# Mutating an antibody against a DUF1273 domain-containing protein

The target, a DUF1273 domain-containing protein from Bacillota: MKNMKRLNTCCFIGSCTEDRLSLFGEERPFLNNTELVIEESILYLIECFSVTNFLSGMDIGFEQYAAEVVLKKKKDYPQITLEGVLPYETHSVNWTEAQRDKYYSIMEKSDREIMMQCHYTWDCMTRRNLYMINQSKHIVFFNEGTGEVDRLILFSKAKGRNIIVINSEKEFNKGLIKNFLH

The starting antibody Fv, with heavy (HC) and light (LC) chains each numbered sequentially: VH: EVQLVESGGGLVKPGGSLRLSCAASGFTFTRYLMNWVRQAPGKGLEWVGRILPKINGYPTDYAAPVKGRFTISRDDSKNTLYLQMNSLKSEDTAVYYCTTKIFSSLLNLRGDYWGQGTLVTVSS VL: QSVLTQPPSVSGAPGQRVTISCTGSSSNIGAGSAVYWYQQLPGTAPKLIIYGNSKRPSGVPDRFSASKSGPSASLAITGLQAEDEADYYCQSYDIIADRPLVFGTGTKVTVL

Folding the sequences together gives this model.
Amino acid sequence: MKNMKRLNTCCFIGSCTEDRLSLFGEERPFLNNTELVIEESILYLIECFSVTNFLSGMDIGFEQYAAEVVLKKKKDYPQITLEGVLPYETHSVNWTEAQRDKYYSIMEKSDREIMMQCHYTWDCMTRRNLYMINQSKHIVFFNEGTGEVDRLILFSKAKGRNIIVINSEKEFNKGLIKNFLH
Amino acid sequence: EVQLVESGGGLVKPGGSLRLSCAASGFTFTRYLMNWVRQAPGKGLEWVGRILPKINGYPTDYAAPVKGRFTISRDDSKNTLYLQMNSLKSEDTAVYYCTTKIFSSLLNLRGDYWGQGTLVTVSS
Amino acid sequence: QSVLTQPPSVSGAPGQRVTISCTGSSSNIGAGSAVYWYQQLPGTAPKLIIYGNSKRPSGVPDRFSASKSGPSASLAITGLQAEDEADYYCQSYDIIADRPLVFGTGTKVTVL
């Protein structure tokens, strides 16, 4: 019975470098291709895999954006829930006021919060990510082509997880082409 | 417009083999899992199996009555889904559908799509 | 194997309301899996009329509605019309069996 929750749980994993943050949350008349792929992936998980529970580490960029999409989709899919999995108590302390306001808005609407530990340690982000992988049959990775996400993808494959990888370099190039072709 | 078109159905004797195809168009085929569903004459819908997309490495799953006898594959370069049916039995007689759900905001496609079906008859 | 149970038939006169039950288990509808409803007109492929327990795709009339409670779901058709005469199937996901398309036994709707 307790393993049943993992079977319908998806987590979001992927830190964004500063030059990729502009992919998310900008006011525009339409979504860019990365944002579209994230929304499509969430719908796919709900509709084709019966995912009802989503975990986000709430890192600025992809993880917060995916969380916002889940919150938006609750209107159409009232069975779905969002949980924040936070690496340590002061995770947001060095963020800008605008970034903290967005974070608080997301957390206020979330169904549950899980705090991994009180204080920063060098491995706290990895511990948070491993916890989420262990709780989730399904994982959406945002991969910028740098080391740590690649290792987590391999670990998740070895655990038999259902994986979606959003490759930011590939999706970025497609976004430029699609915007002009359509 | 999204289209799924099954072909390859026909009459076959018990123990025989048949290969069905599902030609897909109007969406990015390689991104989406595909299902086979069958319907025996006068009966209900029965899931046969699925194949996940390229990003997952094409894993397949099958319903118990067909496991070991049926094989699902896909050729993304031809936008085509396949069902290889071996060791056919009379209870495999059905109309076979390919089906998928598509979520492409860029193409303004969100829906549940089915082919027209292809009839497989397994009879002496 | 997993199947969702529906009545074999229901009937109503034009303008009336009919309902179709769909009973699952703790590993599919009862586990929180969404319920989908399909209409199948004679000689055609199934057509999705309800997704996500209660939502209608574009082009489906609002006289079709659905709800879910515990391991069970229900489709309602109000203002019954002749073109509603069809077979109706519920569908859900069974998370224990990892079966993406668990269908109901089907219900024939007859318009009197």
């Amino acid at each position: 019975m307790k393993n049943m929750k993992r079977l319908n749980t998806c987590c979001f994993i992927g830190s964004c470098t500063e030059d990729r943050l502009s992919l998310f949350g900008e006011e525009r008349p339409f979504l860019n291709n990365t944002e579209l792929v994230i929304e499509e992936s969430i719908l796919y998980l709900i509709e084709c895999f019966s995912v009802t529970n989503f975990l986000s580490g709430m890192d600025i960029g992809f993880e917060q954006y995916a969380a916002e999409v889940v919150l938006k989709k609750k209107k159409d899919y009232p069975q779905i829930t969002l949980e924040g999995v936070l690496p340590y108590e002061t995770h947001s302390v060095n963020w800008t006021e605008a970034q903290r306001d967005k974070y608080y808005s997301i957390m206020e609407k979330s169904d549950r919060e899980i705090m991994m530990q009180c204080h920063y340690t060098w491995d706290c982000m990895t511990r948070r990510n491993l916890y989420m992988i262990n709780q989730s049959k399904h994982i959406v990775f945002f991969n910028e082509g740098t080391g740590e996400v690649d290792r987590l993808i391999l670990f998740s494959k070895a655990k038999g997880r259902n994986i979606i990888v959003i490759n930011s370099e590939k999706e970025f190039n497609k976004g430029l082409i699609k915007n002009f072709l359509h | 417009e999204v289209q799924l078109v099954e072909s390859g159905g026909g009459l076959v004797k018990p123990g025989g083999s048949l290969r069905l195809s599902c030609a897909a168009s109007g969406f990015t085929f390689t991104r989406y899992l595909m299902n086979w569903v069958r319907q025996a004459p006068g009966k209900g819908l029965e899931w046969v199996g699925r194949i996940l997309p390229k990003i997952n490495g094409y894993p397949t799953d099958y319903a118990a009555p067909v496991k070991g006898r049926f094989t699902i594959s896909r050729d993304d370069s031809k936008n085509t889904l396949y069902l290889q049916m071996n060791s056919l039995k009379s209870e495999d007689t059905a109309v076979y559908y390919c089906t998928t759900k598509i979520f492409s905001s860029l193409l303004n496609l969100r829906g549940d799509y089915w082919g027209q079906g292809t009839l497989v008859t397994v009879s002496s | 194997q997993s199947v969702l149970t529906q009545p074999p038939s229901v009937s109503g006169a034009p303008g009336q309301r009919v309902t179709i039950s769909c009973t699952g288990s703790s590993s599919n509808i009862g586990a929180g899996s969404a319920v989908y409803w399909y209409q199948q007109l004679p000689g055609t492929a199934p057509k999705l009329i309800i997704y996500g327990n209660s939502k209608r795709p574009s082009g489906v009339p609002d006289r079709f509605s659905a709800s879910k409670s515990g391991p069970s779901a229900s489709l309602a058709i109000t203002g019954l019309q002749a073109e509603d005469e069809a077979d109706y199937y519920c569908q859900s996901y069974d998370i224990i069996a990892d079966r993406p398309l668990v269908f109901g036994t089907g219900t024939k709707v007859t318009v009197l």

Every structure here is computed, and every binding outcome is a prediction from a modeled interface, not a measurement.

## HC L33H + LC Y51D + LC I95L

What do two polar substitutions and a leucine swap do?

Result: Predicted binding is much weaker. In the starting design, HC L33 rests against target Y44 and F49, LC I95 against target M4 and L7, and LC Y51 grazes target E47 and Y77. The variant has no reliable pose. Histidine may suit the aromatic patch poorly, and aspartate may repel E47, but neither is tested alone.

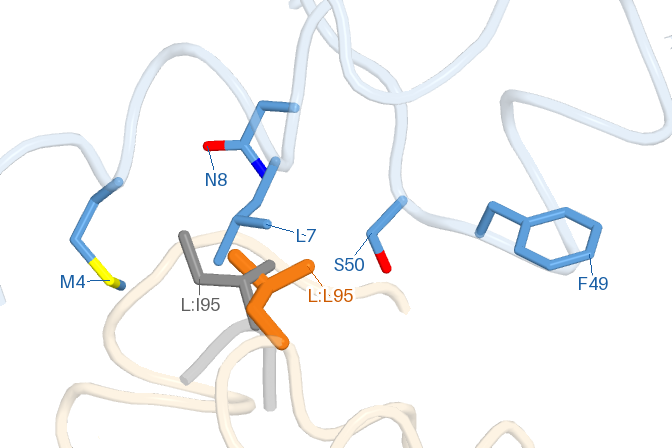
LC I95L near target M4, L7, N8, F49 and S50, with the old side chain gray, the new one orange and target residues blue. The close-ups each come from a single predicted structure, whose polar contacts are dashed; the text goes by what most predictions agree on, which may be fewer bonds.

## HC K101I + LC I96M + LC D98W

Can hydrophobic residues replace two charges and an isoleucine?

Result: The combination is predicted to weaken binding sharply. The parent's HC K101 lies against target E47 and C48, LC I96 touches target M4, and LC D98 brushes target K137. Removing charges beside oppositely charged partners may be costly, but no dependable pose emerges to check this.

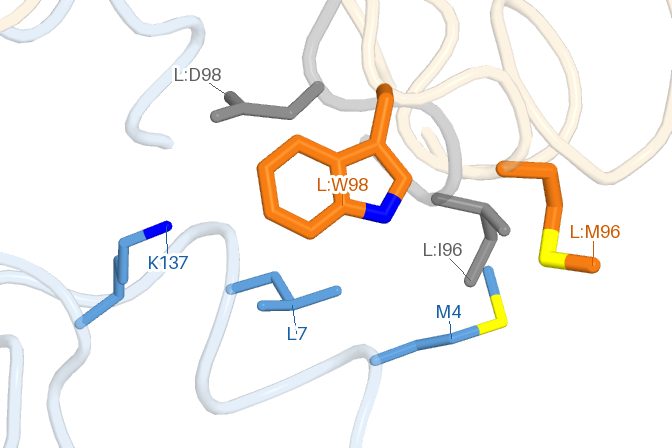
LC I96M + LC D98W, laid onto the parent's pose, with target M4, L7 and K137.

## HC F103Y

How does a hydroxyl on this CDR-H3 ring fare?

Result: Predicted binding is weaker. Phenylalanine nestles among target E40, L43, Y44, E47 and C48. Tyrosine loses C48, and HC R110 ends up near the like-charged target K73. The site seems to fit phenylalanine closely.

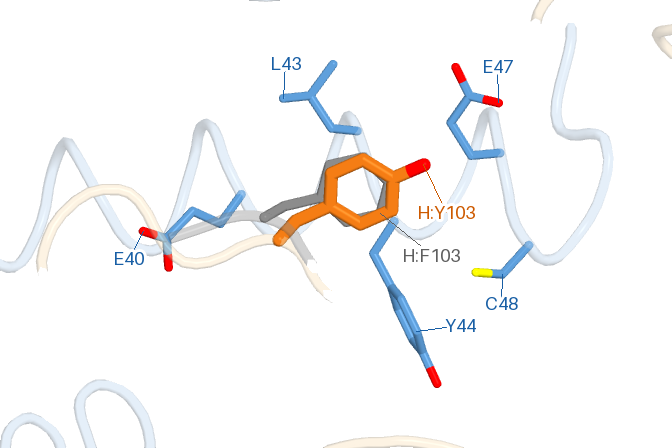
HC F103Y among target E40, L43, Y44, E47 and C48.

## HC T30S + HC I55S + HC N56Q

What follows from two serines and a longer amide?

Result: Predicted binding is stronger, and this variant becomes the parent. In CDR-H2, Q56 keeps asparagine's hydrogen bonds to target N162 and the I163 backbone, and now also touches and hydrogen-bonds to target Y44. S55 gives up isoleucine's packing on target I164 and V165, while HC position 30 has no lasting contact either way. Glutamine's reach is a plausible cause, though the mutations are only tested together.

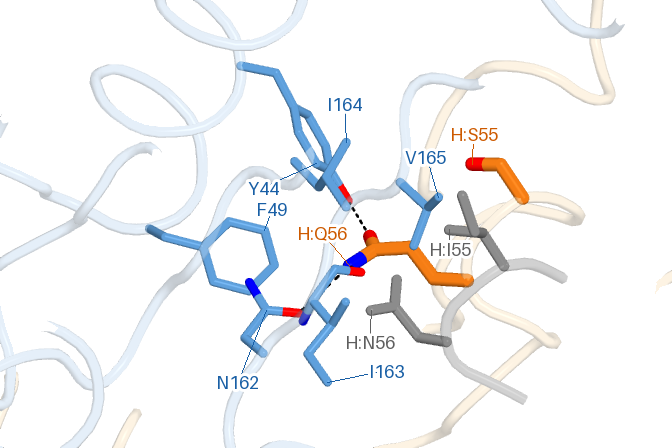
HC N56Q + HC I55S with target Y44, F49, N162, I163, I164 and V165.

## HC S105L

What happens when a CDR-H3 serine becomes leucine?

Result: The mutation is predicted to strengthen binding and is carried forward. Leucine retains serine's backbone hydrogen bond to target E40 and adds packing against target L36, E39 and E40. Covering L36 and the glutamates' carbon stems probably outweighs a lost contact between HC L33 and target C48.

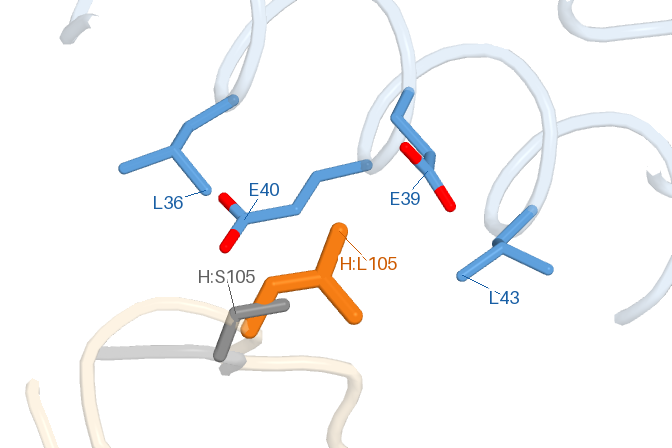
HC S105L beside target L36, E39, E40 and L43.

## HC L52V + LC S33G + LC A34G

How does trimming three side chains play out?

Result: Predicted binding is weaker. HC L52 packs against target F49, whereas valine only skims target Y44. LC G33 lacks the hydroxyl that hydrogen-bonds to target S50, and LC position 34 remains marginal. Either lost contact, or a floppier CDR-L1, could be responsible.

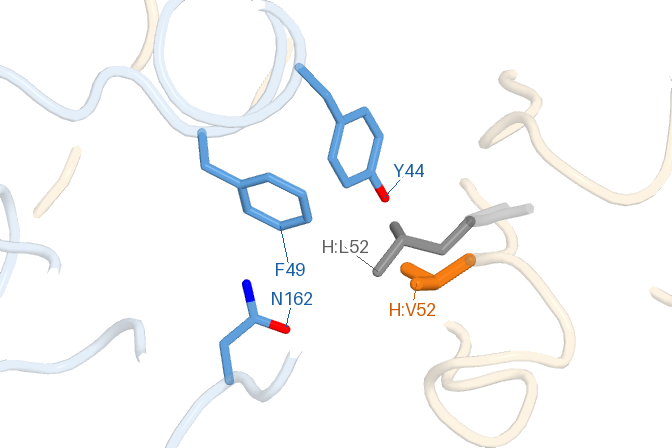
HC L52V near target Y44, F49 and N162.

## HC F103L + LC G32R + LC I95G

What if two hydrophobic residues shrink while a glycine becomes arginine?

Result: Predicted binding is far weaker. HC L103 touches target E40 and L43 but loses Y44, E47 and C48. LC G95 gives up packing on target M4, L7 and N8. LC R32 gains a hydrogen bond to the target Q79 backbone, but the pose moves, breaking HC Q56's bonds to target Y44 and I163. New contacts apparently cannot offset these losses.

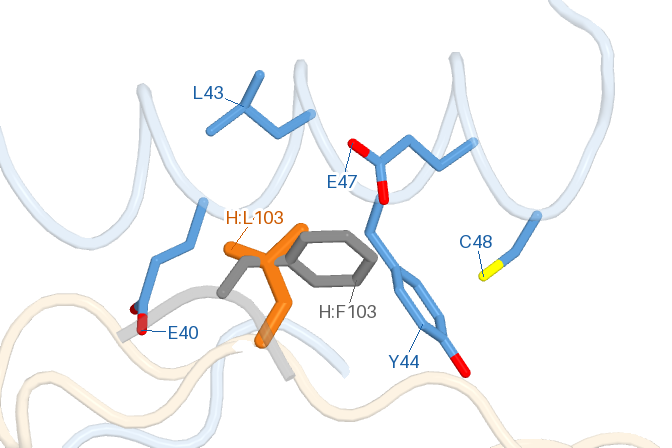
HC F103L with target E40, L43, Y44, E47 and C48.

## LC K55L

Does this CDR-L2 position need a charge?

Result: Predicted binding is essentially unchanged, and the parent stays. Lysine and leucine both lean on target D76. The parent's lysine forms no salt bridge there, which may explain why its charge is dispensable.

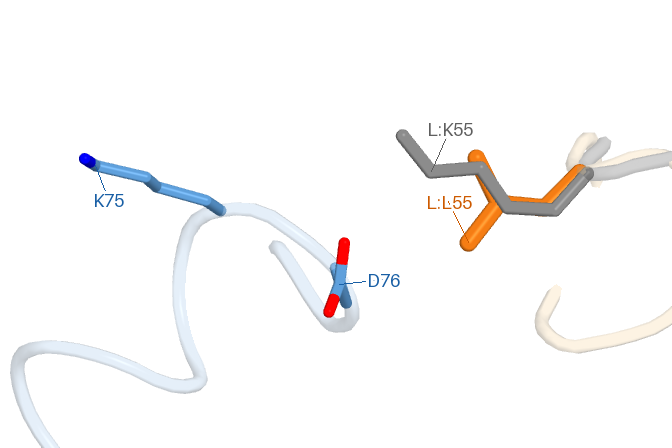
LC K55L beside target K75 and D76.

## HC S104H + LC Y51L + LC D98I

What comes of changing two marginal contacts and an aspartate?

Result: These mutations are predicted to weaken binding greatly. In the parent, HC S104 just reaches target E40, LC Y51 just reaches target E47, and LC D98 forms a salt bridge with target K137. Isoleucine cannot make that bridge, but without a trustworthy pose the cause remains open.

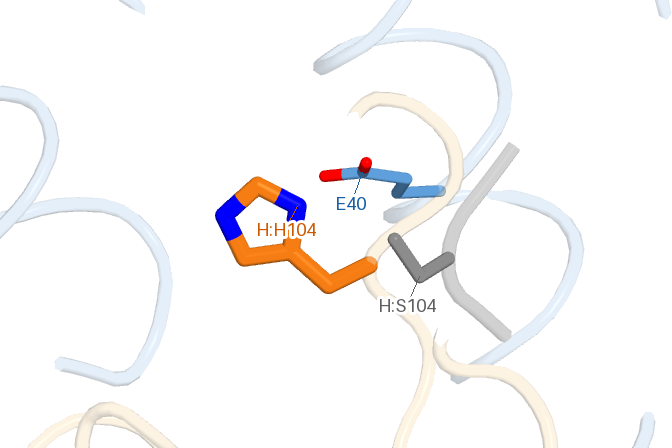
HC S104H near target E40.

## HC R110V + LC A31Y + LC S33Y

How does the interface respond to a valine and two tyrosines?

Result: Predicted binding is much weaker. Valine loses HC R110's salt bridge to target E47 and hydrogen bond to target Y77. LC Y31 loses alanine's backbone bond to target N8. LC Y33 trades serine's bond to target S50 for one to N8, plus packing on S50 and T52. The antibody shifts, and HC Q56's hydrogen bonds disappear. Lost charge pairing and added bulk may both contribute.

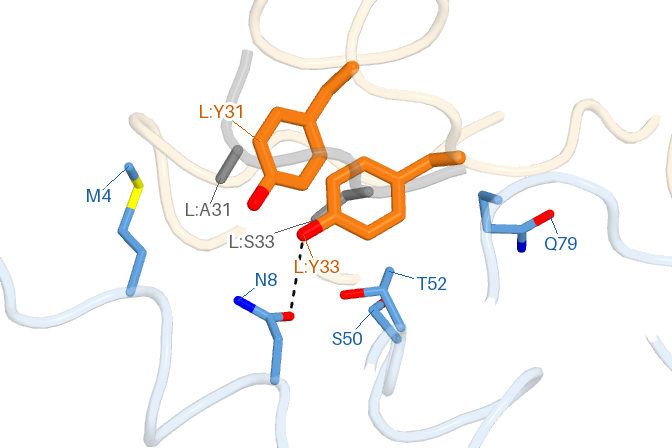
LC S33Y + LC A31Y with target M4, N8, S50, T52 and Q79.

## HC L106F + HC R110V + LC S26I

What does the same valine do with different partners?

Result: Again, predicted binding is far weaker. None of the new residues keeps a stable target contact. The pose changes, HC L105 and position 106 both leave target L36, and LC D98 parts from target K137. Both R110V variants move, suggesting that the arginine anchors the pose, although it is never mutated alone.

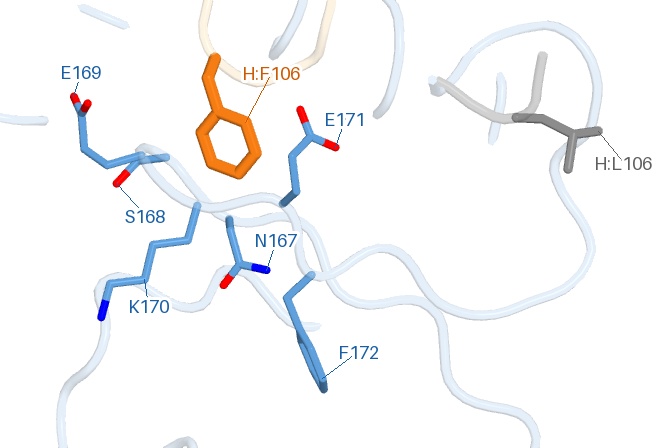
HC L106F, with the parent laid onto the new pose, near target N167, S168, E169, K170, E171 and F172.

## LC I96T

Can threonine stand in for isoleucine in CDR-L3?

Result: The swap is predicted to weaken binding. Isoleucine packs against target M4, while the smaller, more polar threonine only grazes M4 and L7. LC D98's bridge to target K137 also goes. LC K55 gains a bridge to target D76 and HC R31 meets target F180, but these seemingly fail to compensate.

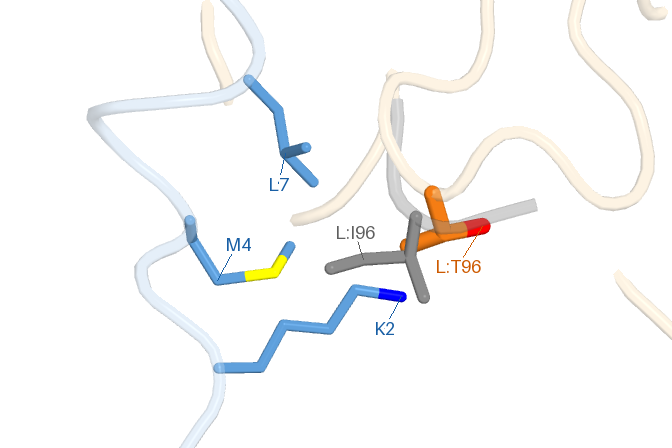
LC I96T near target K2, M4 and L7.

## HC P53H

What if histidine replaces the CDR-H2 proline?

Result: Predicted binding is much weaker. Both residues sit against target Y44, so that contact does not explain the drop. HC Q56 loses its bond to the target I163 backbone and LC D98 its bridge to target K137, though HC L33 regains target C48. Proline's rigidity may hold the loop in shape.

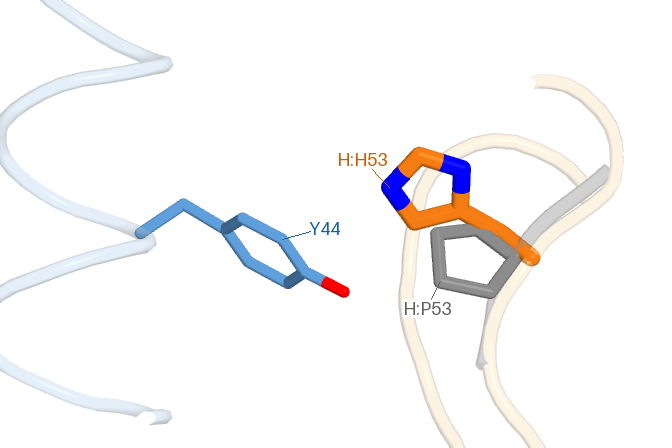
HC P53H beside target Y44.

## HC F103I

Can a branched side chain take the ring's place?

Result: Predicted binding is weaker. Isoleucine keeps target L43, Y44 and E47 but misses C48. Polar contacts form elsewhere, while HC Q56 loses its bond to target Y44. Tyrosine, leucine and isoleucine here all lose C48, suggesting that phenylalanine's particular shape matters.

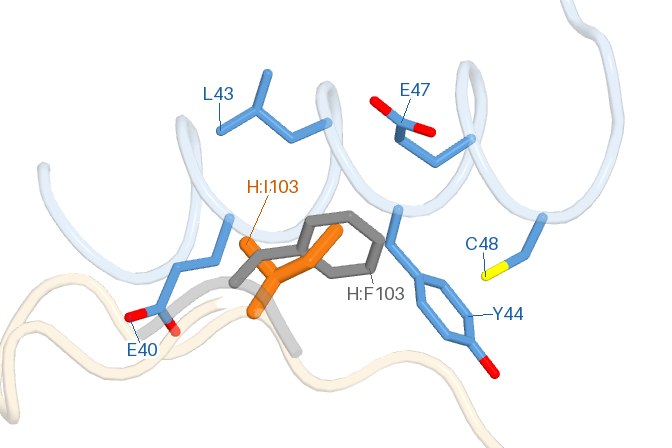
HC F103I among target E40, L43, Y44, E47 and C48.

## The final design

The best design carries HC T30S + HC I55S + HC N56Q + HC S105L. Its modeled interface is confident, and predicted binding is much stronger than at the start.

Its sequence: VH: EVQLVESGGGLVKPGGSLRLSCAASGFTFSRYLMNWVRQAPGKGLEWVGRILPKSQGYPTDYAAPVKGRFTISRDDSKNTLYLQMNSLKSEDTAVYYCTTKIFSLLLNLRGDYWGQGTLVTVSS VL: QSVLTQPPSVSGAPGQRVTISCTGSSSNIGAGSAVYWYQQLPGTAPKLIIYGNSKRPSGVPDRFSASKSGPSASLAITGLQAEDEADYYCQSYDIIADRPLVFGTGTKVTVL

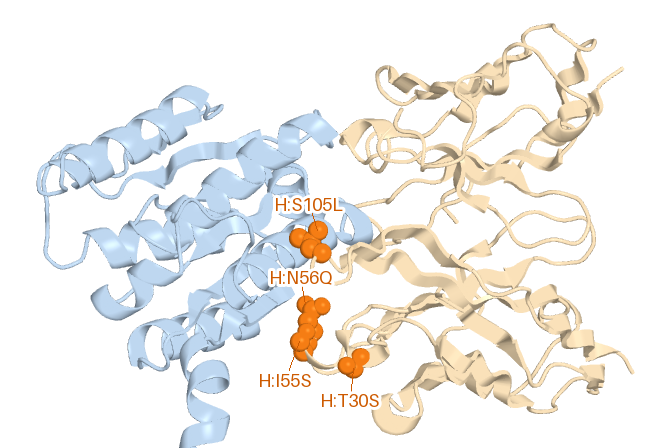
The final complex, target pale blue and antibody pale orange, with side chains that differ from the start as orange spheres.

## What this target wants

The predictions favor close hydrophobic packing along the target's helical surface from L36 to F49: phenylalanine at HC 103 against L43, Y44, E47 and C48, and leucine at HC 105 against L36, E39 and E40. They also favor proline at HC 53 and isoleucine at LC 96, against target M4.

Evidence from combined mutations is less direct. It supports leucines at HC 33 and 52 against target F49, at HC 106 against target L36, and isoleucine at LC 95 against target M4 and L7. Among polar contacts, it supports HC Q56 linking target Y44, N162 and I163, LC S33 bonding to target S50, HC R110 pairing with target E47, and LC D98 with target K137.

LC 55 tolerates leucine. Otherwise, the predictions argue against shrinking the hydrophobic contacts at HC 103 and LC 96, adding a hydroxyl to HC F103, putting histidine at HC 53, or removing the charges that face target E47 and K137.